# Changing a minibinder against molbindin

The target was molbindin, a bacterial molybdate/tungstate-binding protein.

Target sequence: MNISARNLLSGKVTTVRKGAINSEVELSLDGGETIAAVITNASLEEMGIKEGMEAFALVKAPLVIIAKGNTGLKFSARNVLQGTVKKIAQGSVNAEISIQLQGSGIITSIITKGSVAAMALQEGDQVSAIFKASSVILAVKA

Starting binder: SEEEEEREEQLENLEENLRITANYHEDMVEYFQEGLANGEMTEAEIELLQEALEWQQEIMAQMMEMIEELAS

A model of the two together, with the target as the first chain:
């Protein structure tokens, strides 16, 4: 199991909100989900990010927390994506949990094998994927 | 009332997820410590796991705050 596993989610930039030092960029995925990313204003300008552009969100799998259920809980985390457990790929120590989002997107988390058992996590379970906007790396085509 | 039932469901969900997150946080700490002792991790992997462990603590702290608010 590779703890460096990462997620690459394709979307379209729908919002850019400039702050004093950093900017928040929102991407819309094909299932209607929104991913928020926080980047520096310098990066925003260098990359030429504007509303309407295609962009990719990269998130490393260990930075994705899984919560069971969908109760409408509000975390201060900017990204809380609803989904269904699609696959549990257990290695010797860790497991990759693949979560099917509402569209075609799949987001993966890495947790321990002991945690899979303790959560009683199964394919078909409703879950939330929780990650920081600052943990999202944005990519655009050159 | 429907509002009380929703609040109780949210509280139960938070308490379950707090326990779950605490459990896998402890397991990831052990995994991290064993990897350090065995010399089996790159510097990048060490930084990633430290970031993941810190994020888990932040989320657990948020769950605890929400539990306090809902239980009050």
């Amino acid at each position: 199991m590779n703890i460096s596993a990462r997620n690459l989610l394709s979307g379209k930039v729908t919002t850019v909100r400039k702050g004093a030092i950093n900017s928040e960029v929102e991407l819309s995925l094909d299932g209607g989900e929104t991913i928020a990313a926080v980047i520096t204003n310098a990066s925003l300008e260098e990359m030429g990010i504007k509303e309407g552009m295609e962009a990719f969100a990269l998130v490393k799998a260990p930075l994705v927390i899984i919560a069971k259920g969908n109760t409408g809980l509000k975390f201060s985390a900017r990204n809380v994506l609803q989904g269904t457990v699609k696959k549990i790929a257990q290695g010797s120590v860790n497991a990759e949990i693949s979560i099917q989002l509402q569209g075609s997107g799949i987001i993966t988390s890495i947790i321990t094998k002991g945690s899979v058992a303790a959560m009683a996590l199964q394919e078909g379970d409703q879950v939330s994927a929780i990650f920081k906007a600052s943990s999202v790396i944005l990519a655009v085509k050159a | 009332s429907e509002e009380e039932e929703e609040r109780e469901e949210q509280l139960e969900n938070l308490e379950e997820n707090l326990r779950i997150t605490a459990n896998y946080h402890e397991d990831m700490v052990e995994y991290f410590q064993e990897g350090l002792a065995n010399g089996e991790m790159t510097e990048a992997e060490i930084e990633l796991l430290q970031e993941a462990l810190e994020w888990q603590q932040e989320i657990m702290a948020q769950m605890m705050e929400m539990i306090e608010e809902l239980a009050s």

All structures and binding outcomes here were predicted by computer, not measured.

## Variant 1

Glu45Tyr + Ile59Leu came out behind the starting design in the prediction. In the binder's second helix, Glu45 had rested against target Ile3, and Ile59 against target Ile65. The variant could not be placed reliably on the target, so its new contacts were unknown, and the starting design remained the current lead.

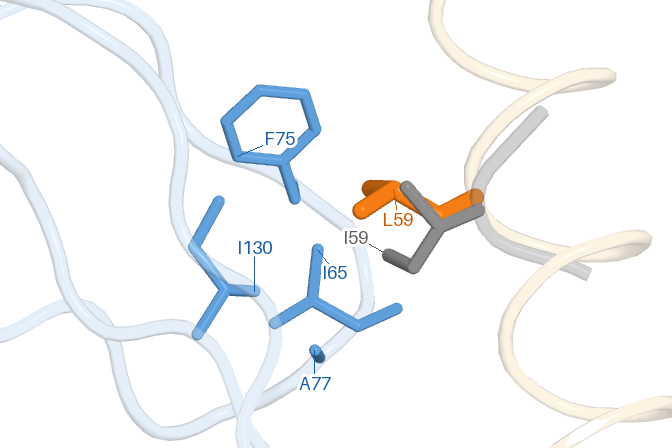
Ile59Leu near target Ile65, Phe75, Ala77 and Ile130, with the old side chain gray, the new one orange and target residues blue. The close-ups each come from a single predicted structure, whose polar contacts are dashed; the text goes by what most predictions agree on, which may be fewer bonds.

## Variant 2

Asn13Thr + Leu49Tyr + Gln56Ser was computed to be strongly unfavorable. Binder Asn13, in the first helix, had only grazed target Thr71, while Leu49 had met target Ile3 and Gln56 target Ile65. No dependable complex emerged. Tyrosine may have crowded one contact while the short serine gave up another.

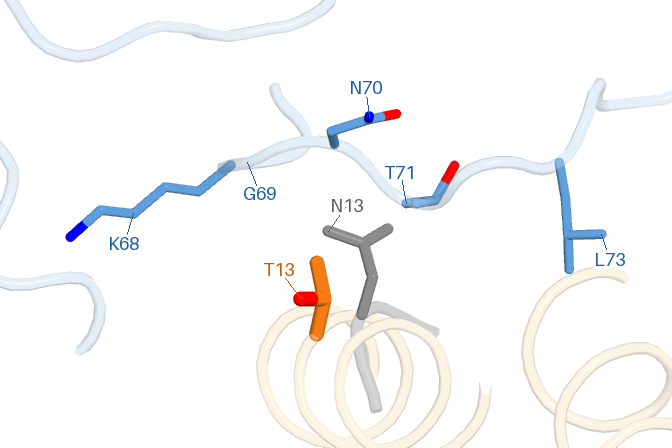
Asn13Thr beside target Lys68, Asn70, Thr71 and Leu73.

## Variant 3

Asn13Asp + Glu16Met + Leu48Phe fell far behind in the prediction, with no settled binding arrangement. Binder residues 13 and 16 had been peripheral, brushing target Thr71 and Lys68. Leu48 had nestled against target Lys60, Pro62 and Leu63, where a rigid ring may have been hard to accommodate.

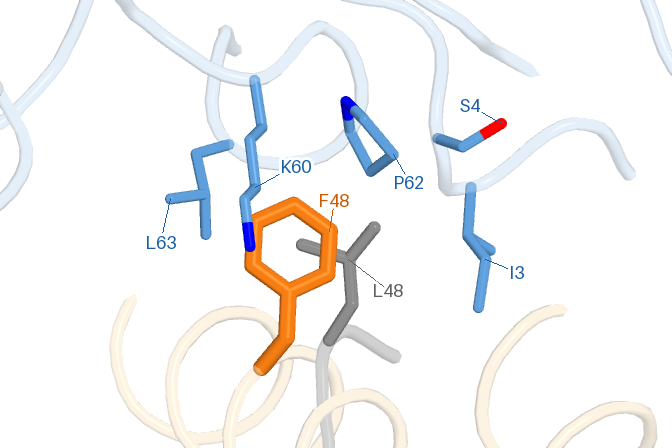
Leu48Phe among target Lys60, Pro62 and Leu63.

## Variant 4

Leu48Gly + Ala52Leu was computed to be highly unfavorable and left the binder's position uncertain. Both original residues, a helical turn apart, had touched target Pro62. Glycine removed a side chain and tends to loosen helices, while leucine added bulk where a methyl group had sufficed. Either could have mattered.

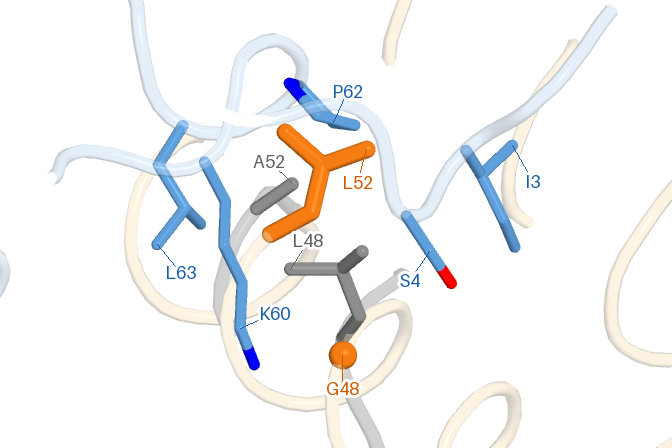
Leu48Gly + Ala52Leu facing target Lys60, Pro62 and Leu63.

## Variant 5

Leu48Tyr + Ile59Val came out far behind, without a trustworthy predicted complex. Another ring replaced the leucine lying against target Lys60, Pro62 and Leu63. Valine shortened the side chain that had reached target Ile65, possibly weakening that hydrophobic contact.

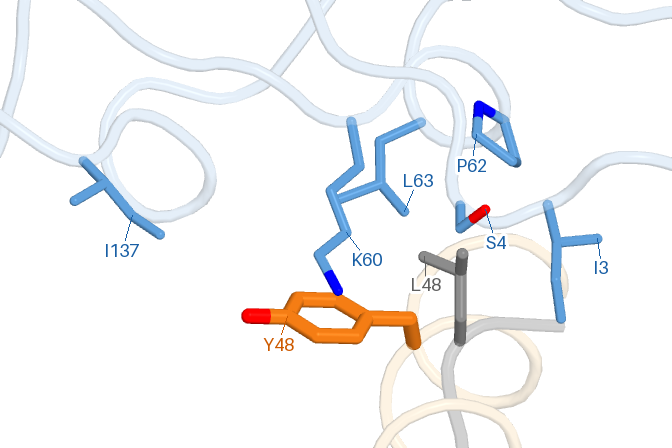
Leu48Tyr near target Ile3, Lys60, Pro62 and Leu63.

## Variant 6

For Ile20Thr + Leu48Tyr + Gln62Val, the computed result was sharply unfavorable, and the binder could not be located with confidence. Binder Ile20 had leaned on target Lys68 and Met119. Binder Gln62 had hydrogen-bonded to target Ser76, which valine's side chain cannot do. All three variants with a ring at 48 had now fared badly, though each carried other changes.

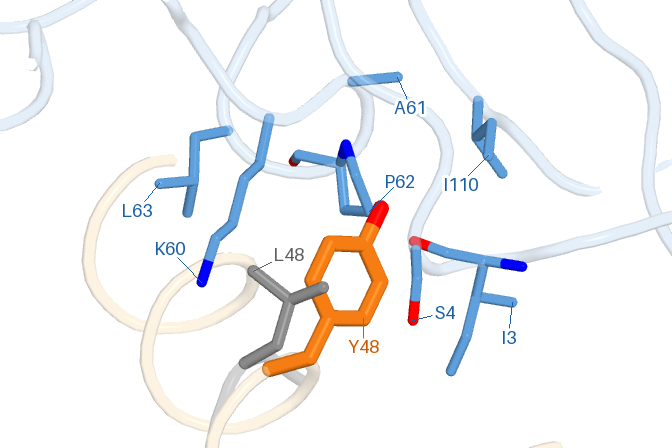
Leu48Tyr, laid onto the earlier design's pose, with target Lys60, Pro62 and Leu63.

## Variant 7

Ala52Gly + Gln56Arg landed far behind in the prediction. The first change removed the methyl group touching target Pro62, and the second put a long, charged side chain beside hydrophobic target Ile65. Both were plausible liabilities, but there was no reliable structure to inspect.

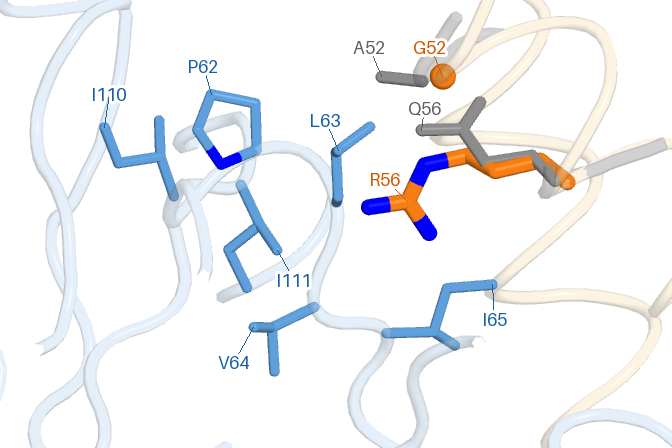
Ala52Gly + Gln56Arg opposite target Pro62, Leu63 and Ile65.

## Variant 8

Glu16Asp + Glu58Arg was computed to be very unfavorable and found no convincing placement. Binder Glu16 had scarcely reached target Lys68, but Glu58 had formed a salt bridge with target Lys132. Replacing that attraction with two neighboring positive charges was the likelier cause.

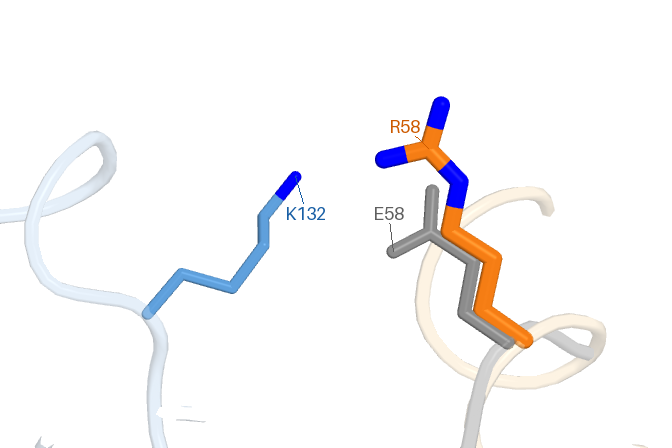
Glu58Arg next to target Lys132.

## Variant 9

Tyr24Gln + Leu48Thr + Trp55Phe came out ahead in the prediction and became the current lead. Binder Tyr24 had only skimmed the surface, whereas Gln24 settled against target Ile111 and Ser115. Thr48 kept target Lys60 and Pro62 but released Leu63.

Binder Phe55 gave up tryptophan's backbone hydrogen bonds and its contact with target Leu63, yet retained target Ile65, Ala77, Ile130, Phe131 and Lys132. Binder Ile59 also gained target Phe75. Smaller side chains may have let the helices seat better, although no single change could be credited.

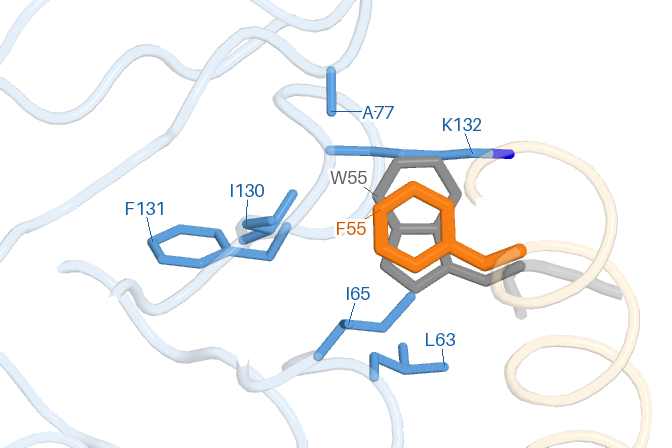
Trp55Phe amid target Ile65, Ala77, Ile130, Phe131 and Lys132.

## Variant 10

Tyr31Pro + Glu51Asp was computed to be unfavorable. In the current lead, binder Tyr31 had lain against target Met1 and Val93; proline hardly reached Met1 and may also have distorted the first helix. The shorter Asp51 loosened the contact with target Leu63.

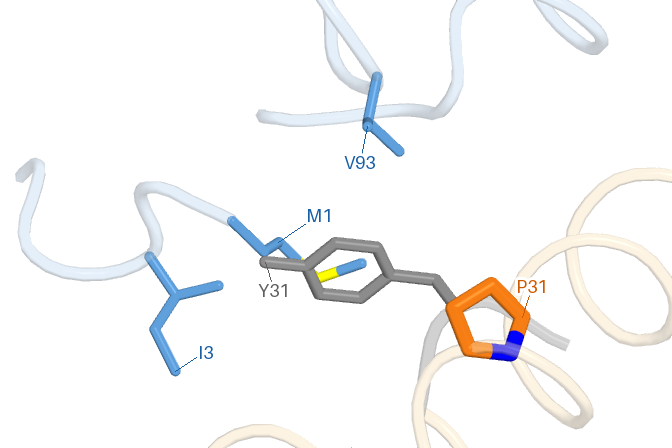
Tyr31Pro near target Met1, Ile3 and Val93.

## Variant 11

Asn17Asp + Glu45Trp + Ala52Ser dropped far behind in the prediction, leaving no credible arrangement. Binder Asn17 had touched target Ala67 and hydrogen-bonded to the backbone of target Lys68. Aspartate kept its shape but exchanged the amide for a charge. The other changes placed a bulky ring by target Ile3 and a hydroxyl by target Pro62, so the cause remained open.

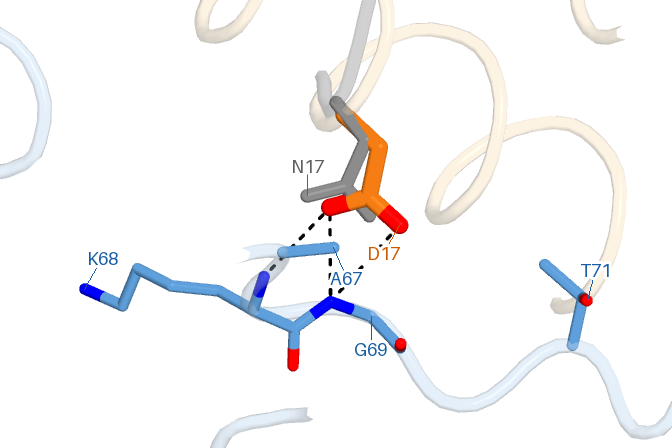
Asn17Asp beside target Ala67, Lys68, Gly69 and Thr71.

## Variant 12

Asn23Ile + Asp27Gly was computed to be strongly favorable, and this variant took over as the current lead. Binder Asn23 had made only glancing contact. Ile23 fitted against target Ser115, Ala118 and Met119 and formed a backbone hydrogen bond to Ser115. Gly27 surrendered aspartate's hydrogen bond and close contact with target Thr112.

Binder Gln24 gained a hydrogen bond to the backbone of target Ile66, plus contacts with that residue and target Met119. Binder Asn13 lost a hydrogen bond to target Lys68, and binder Glu51 slipped off target Leu63. Added hydrophobic surface at 23 and extra room at 27 may together have improved the first helix's fit.

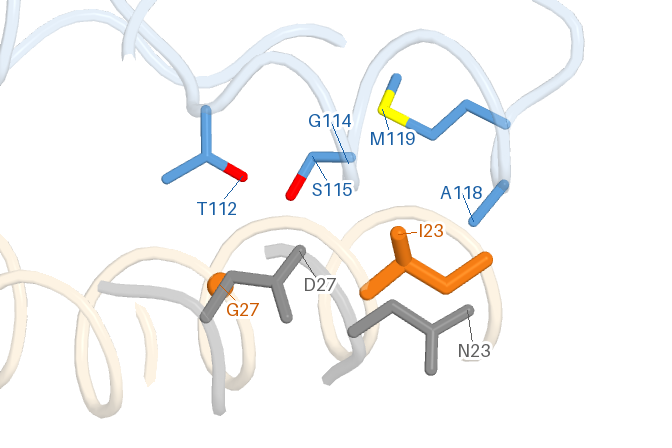
Asn23Ile + Asp27Gly against target Thr112, Ser115, Ala118 and Met119.

## Variant 13

With Asn17Trp + Ile59Lys, the prediction came out far behind and the binding geometry was unresolved. Tryptophan replaced the small amide bonded to the backbone of target Lys68. Lysine brought a charge to where isoleucine had met target Ile65 and Phe75, probably a poor match for that nonpolar surface.

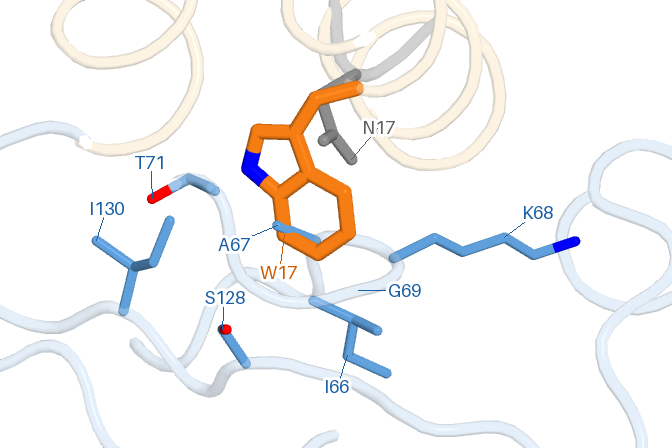
Asn17Trp, laid onto the earlier design's pose, near target Ala67, Lys68 and Thr71.

## Variant 14

Glu45Asp + Glu51Ser + Phe55Leu was computed to be unfavorable. Asp45 still met target Ile3, and position 51 stayed marginal. Leu55 held target Ile65 and Lys132 but lost Ala77, Ile130 and Phe131, suggesting that it underfilled the site. Binder Thr48 gained a hydrogen bond to target Lys60, while binder Ala52 and Met66 lost target Pro62 and Phe75, respectively.

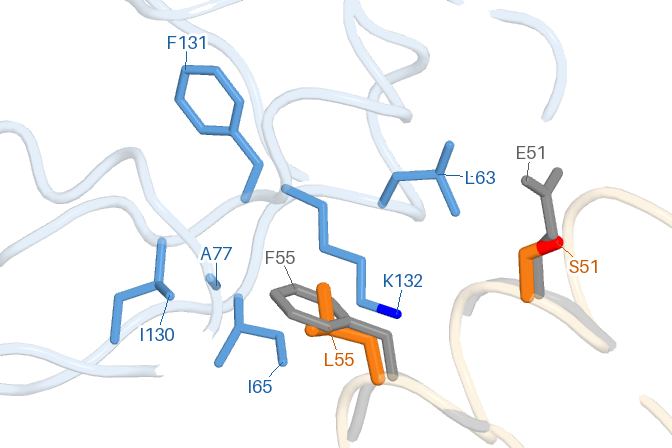
Glu51Ser + Phe55Leu with target Leu63, Ile65, Ala77, Ile130 and Phe131.

## Variant 15

Asn17Glu + Glu45Asp finished behind in the prediction. Glu17 preserved asparagine's contacts and added target Thr71 and a hydrogen bond to the backbone of target Gly69. Asp45 kept target Ile3. Binder Glu51 gained target Leu63 and Ser135, while binder Gln62 lost target Phe75. These mostly richer contacts did not explain the result.

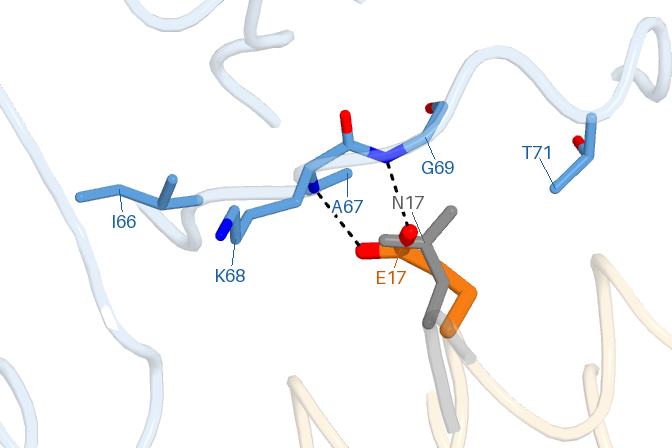
Asn17Glu alongside target Ala67, Lys68, Gly69 and Thr71.

## Variant 16

Thr21Val + Gln62Glu was computed to be favorable and was carried forward as the current lead. Binder Thr21 had hardly reached target Ile65; valine, with a methyl in place of the hydroxyl, made a proper hydrophobic contact. Glu62 let go of target Phe75 but kept both hydrogen bonds to target Ser76, which a carboxylate is well suited to accept. Binder Glu51 gained target Leu63 and a hydrogen bond to target Ser135, but it had also done so in variant 15, so that alone was unlikely to explain the gain.

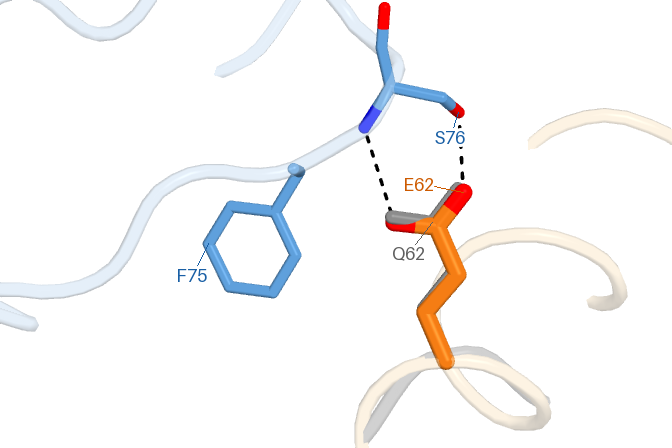
Gln62Glu beside target Phe75 and Ser76.

## Variant 17

Ile23Gln + Ala52Leu came out behind in the prediction. Gln23 retained the backbone hydrogen bond to target Ser115 and contact with target Ala118, but no longer pressed against Ser115 or Met119. Leu52 added target Leu63 to Pro62, and binder Met28 and Thr48 also gained contacts. The result was consistent with a preference for hydrophobic character at 23, though the larger residue at 52 might have contributed.

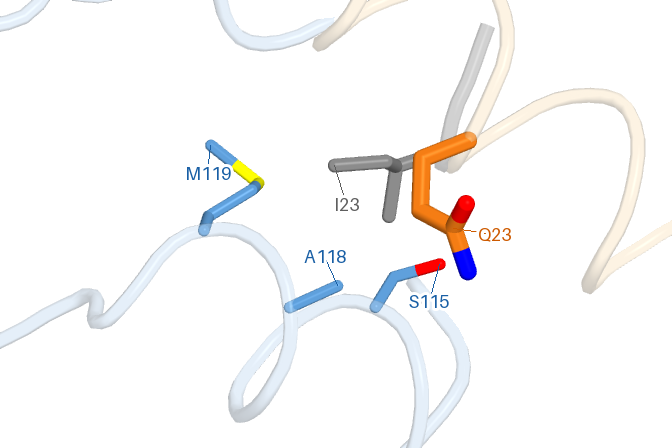
Ile23Gln facing target Ser115, Ala118 and Met119.

## Variant 18

Asn13Met + Phe55Tyr + Glu58Asp was computed to be unfavorable. Met13 traded hydrogen bonds to the backbone of target Asn70 and Thr71 for simple contact with Thr71. Tyr55 kept all of phenylalanine's partners, but the shorter Asp58 lost the salt bridge to target Lys132. Binder Ala52 and Met66 also lost target Pro62 and Leu73, respectively. The missing polar bonds offered a likely explanation.

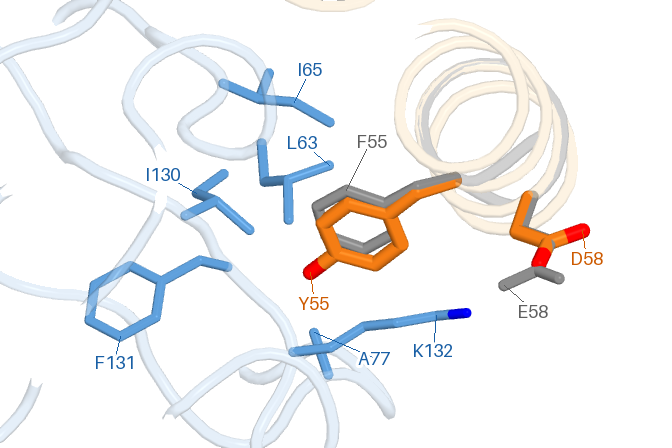
Phe55Tyr + Glu58Asp near target Ile65, Ile130, Phe131 and Lys132.

## The resulting design

Variant 16 was best overall, far ahead of the start in the prediction and with a confidently modelled interface. It carried Thr21Val + Asn23Ile + Tyr24Gln + Asp27Gly + Leu48Thr + Trp55Phe + Gln62Glu.

Final binder: SEEEEEREEQLENLEENLRIVAIQHEGMVEYFQEGLANGEMTEAEIETLQEALEFQQEIMAEMMEMIEELAS

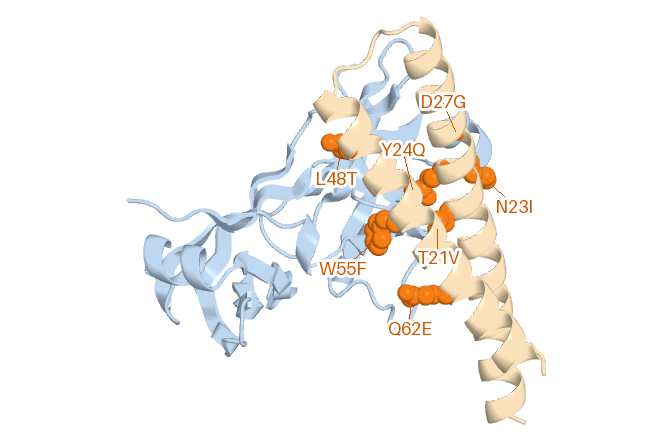
The final complex, with the target pale blue, the binder pale orange and side chains that differ from the start as orange spheres.

## What the predictions favored

Because changes always came in groups, these preferences were inferred rather than isolated.

The predictions favored hydrophobic coverage of target Ile65 and its neighbors, with binder Val21, Ile59 and an aromatic Phe55. Binder Ile23 suited the patch around target Ala118 and Met119, accompanied by Gln24 bonding to the target backbone and a minimal residue at 27. Near target Pro62, compact binder Thr48 and Ala52 did best.

Polar anchors completed the interface: binder Asn13 and Asn17 on the target backbone from Lys68 to Thr71, binder Glu58 with enough length to reach target Lys132, and binder Glu62 accepting hydrogen bonds from target Ser76.

The predictions argued against rings at binder positions 45, 48 and 49, proline at 31, leucine at 55, positive charges at 56, 58 and 59, and a shortened acid at 58. Extra contacts alone did not ensure better predicted binding.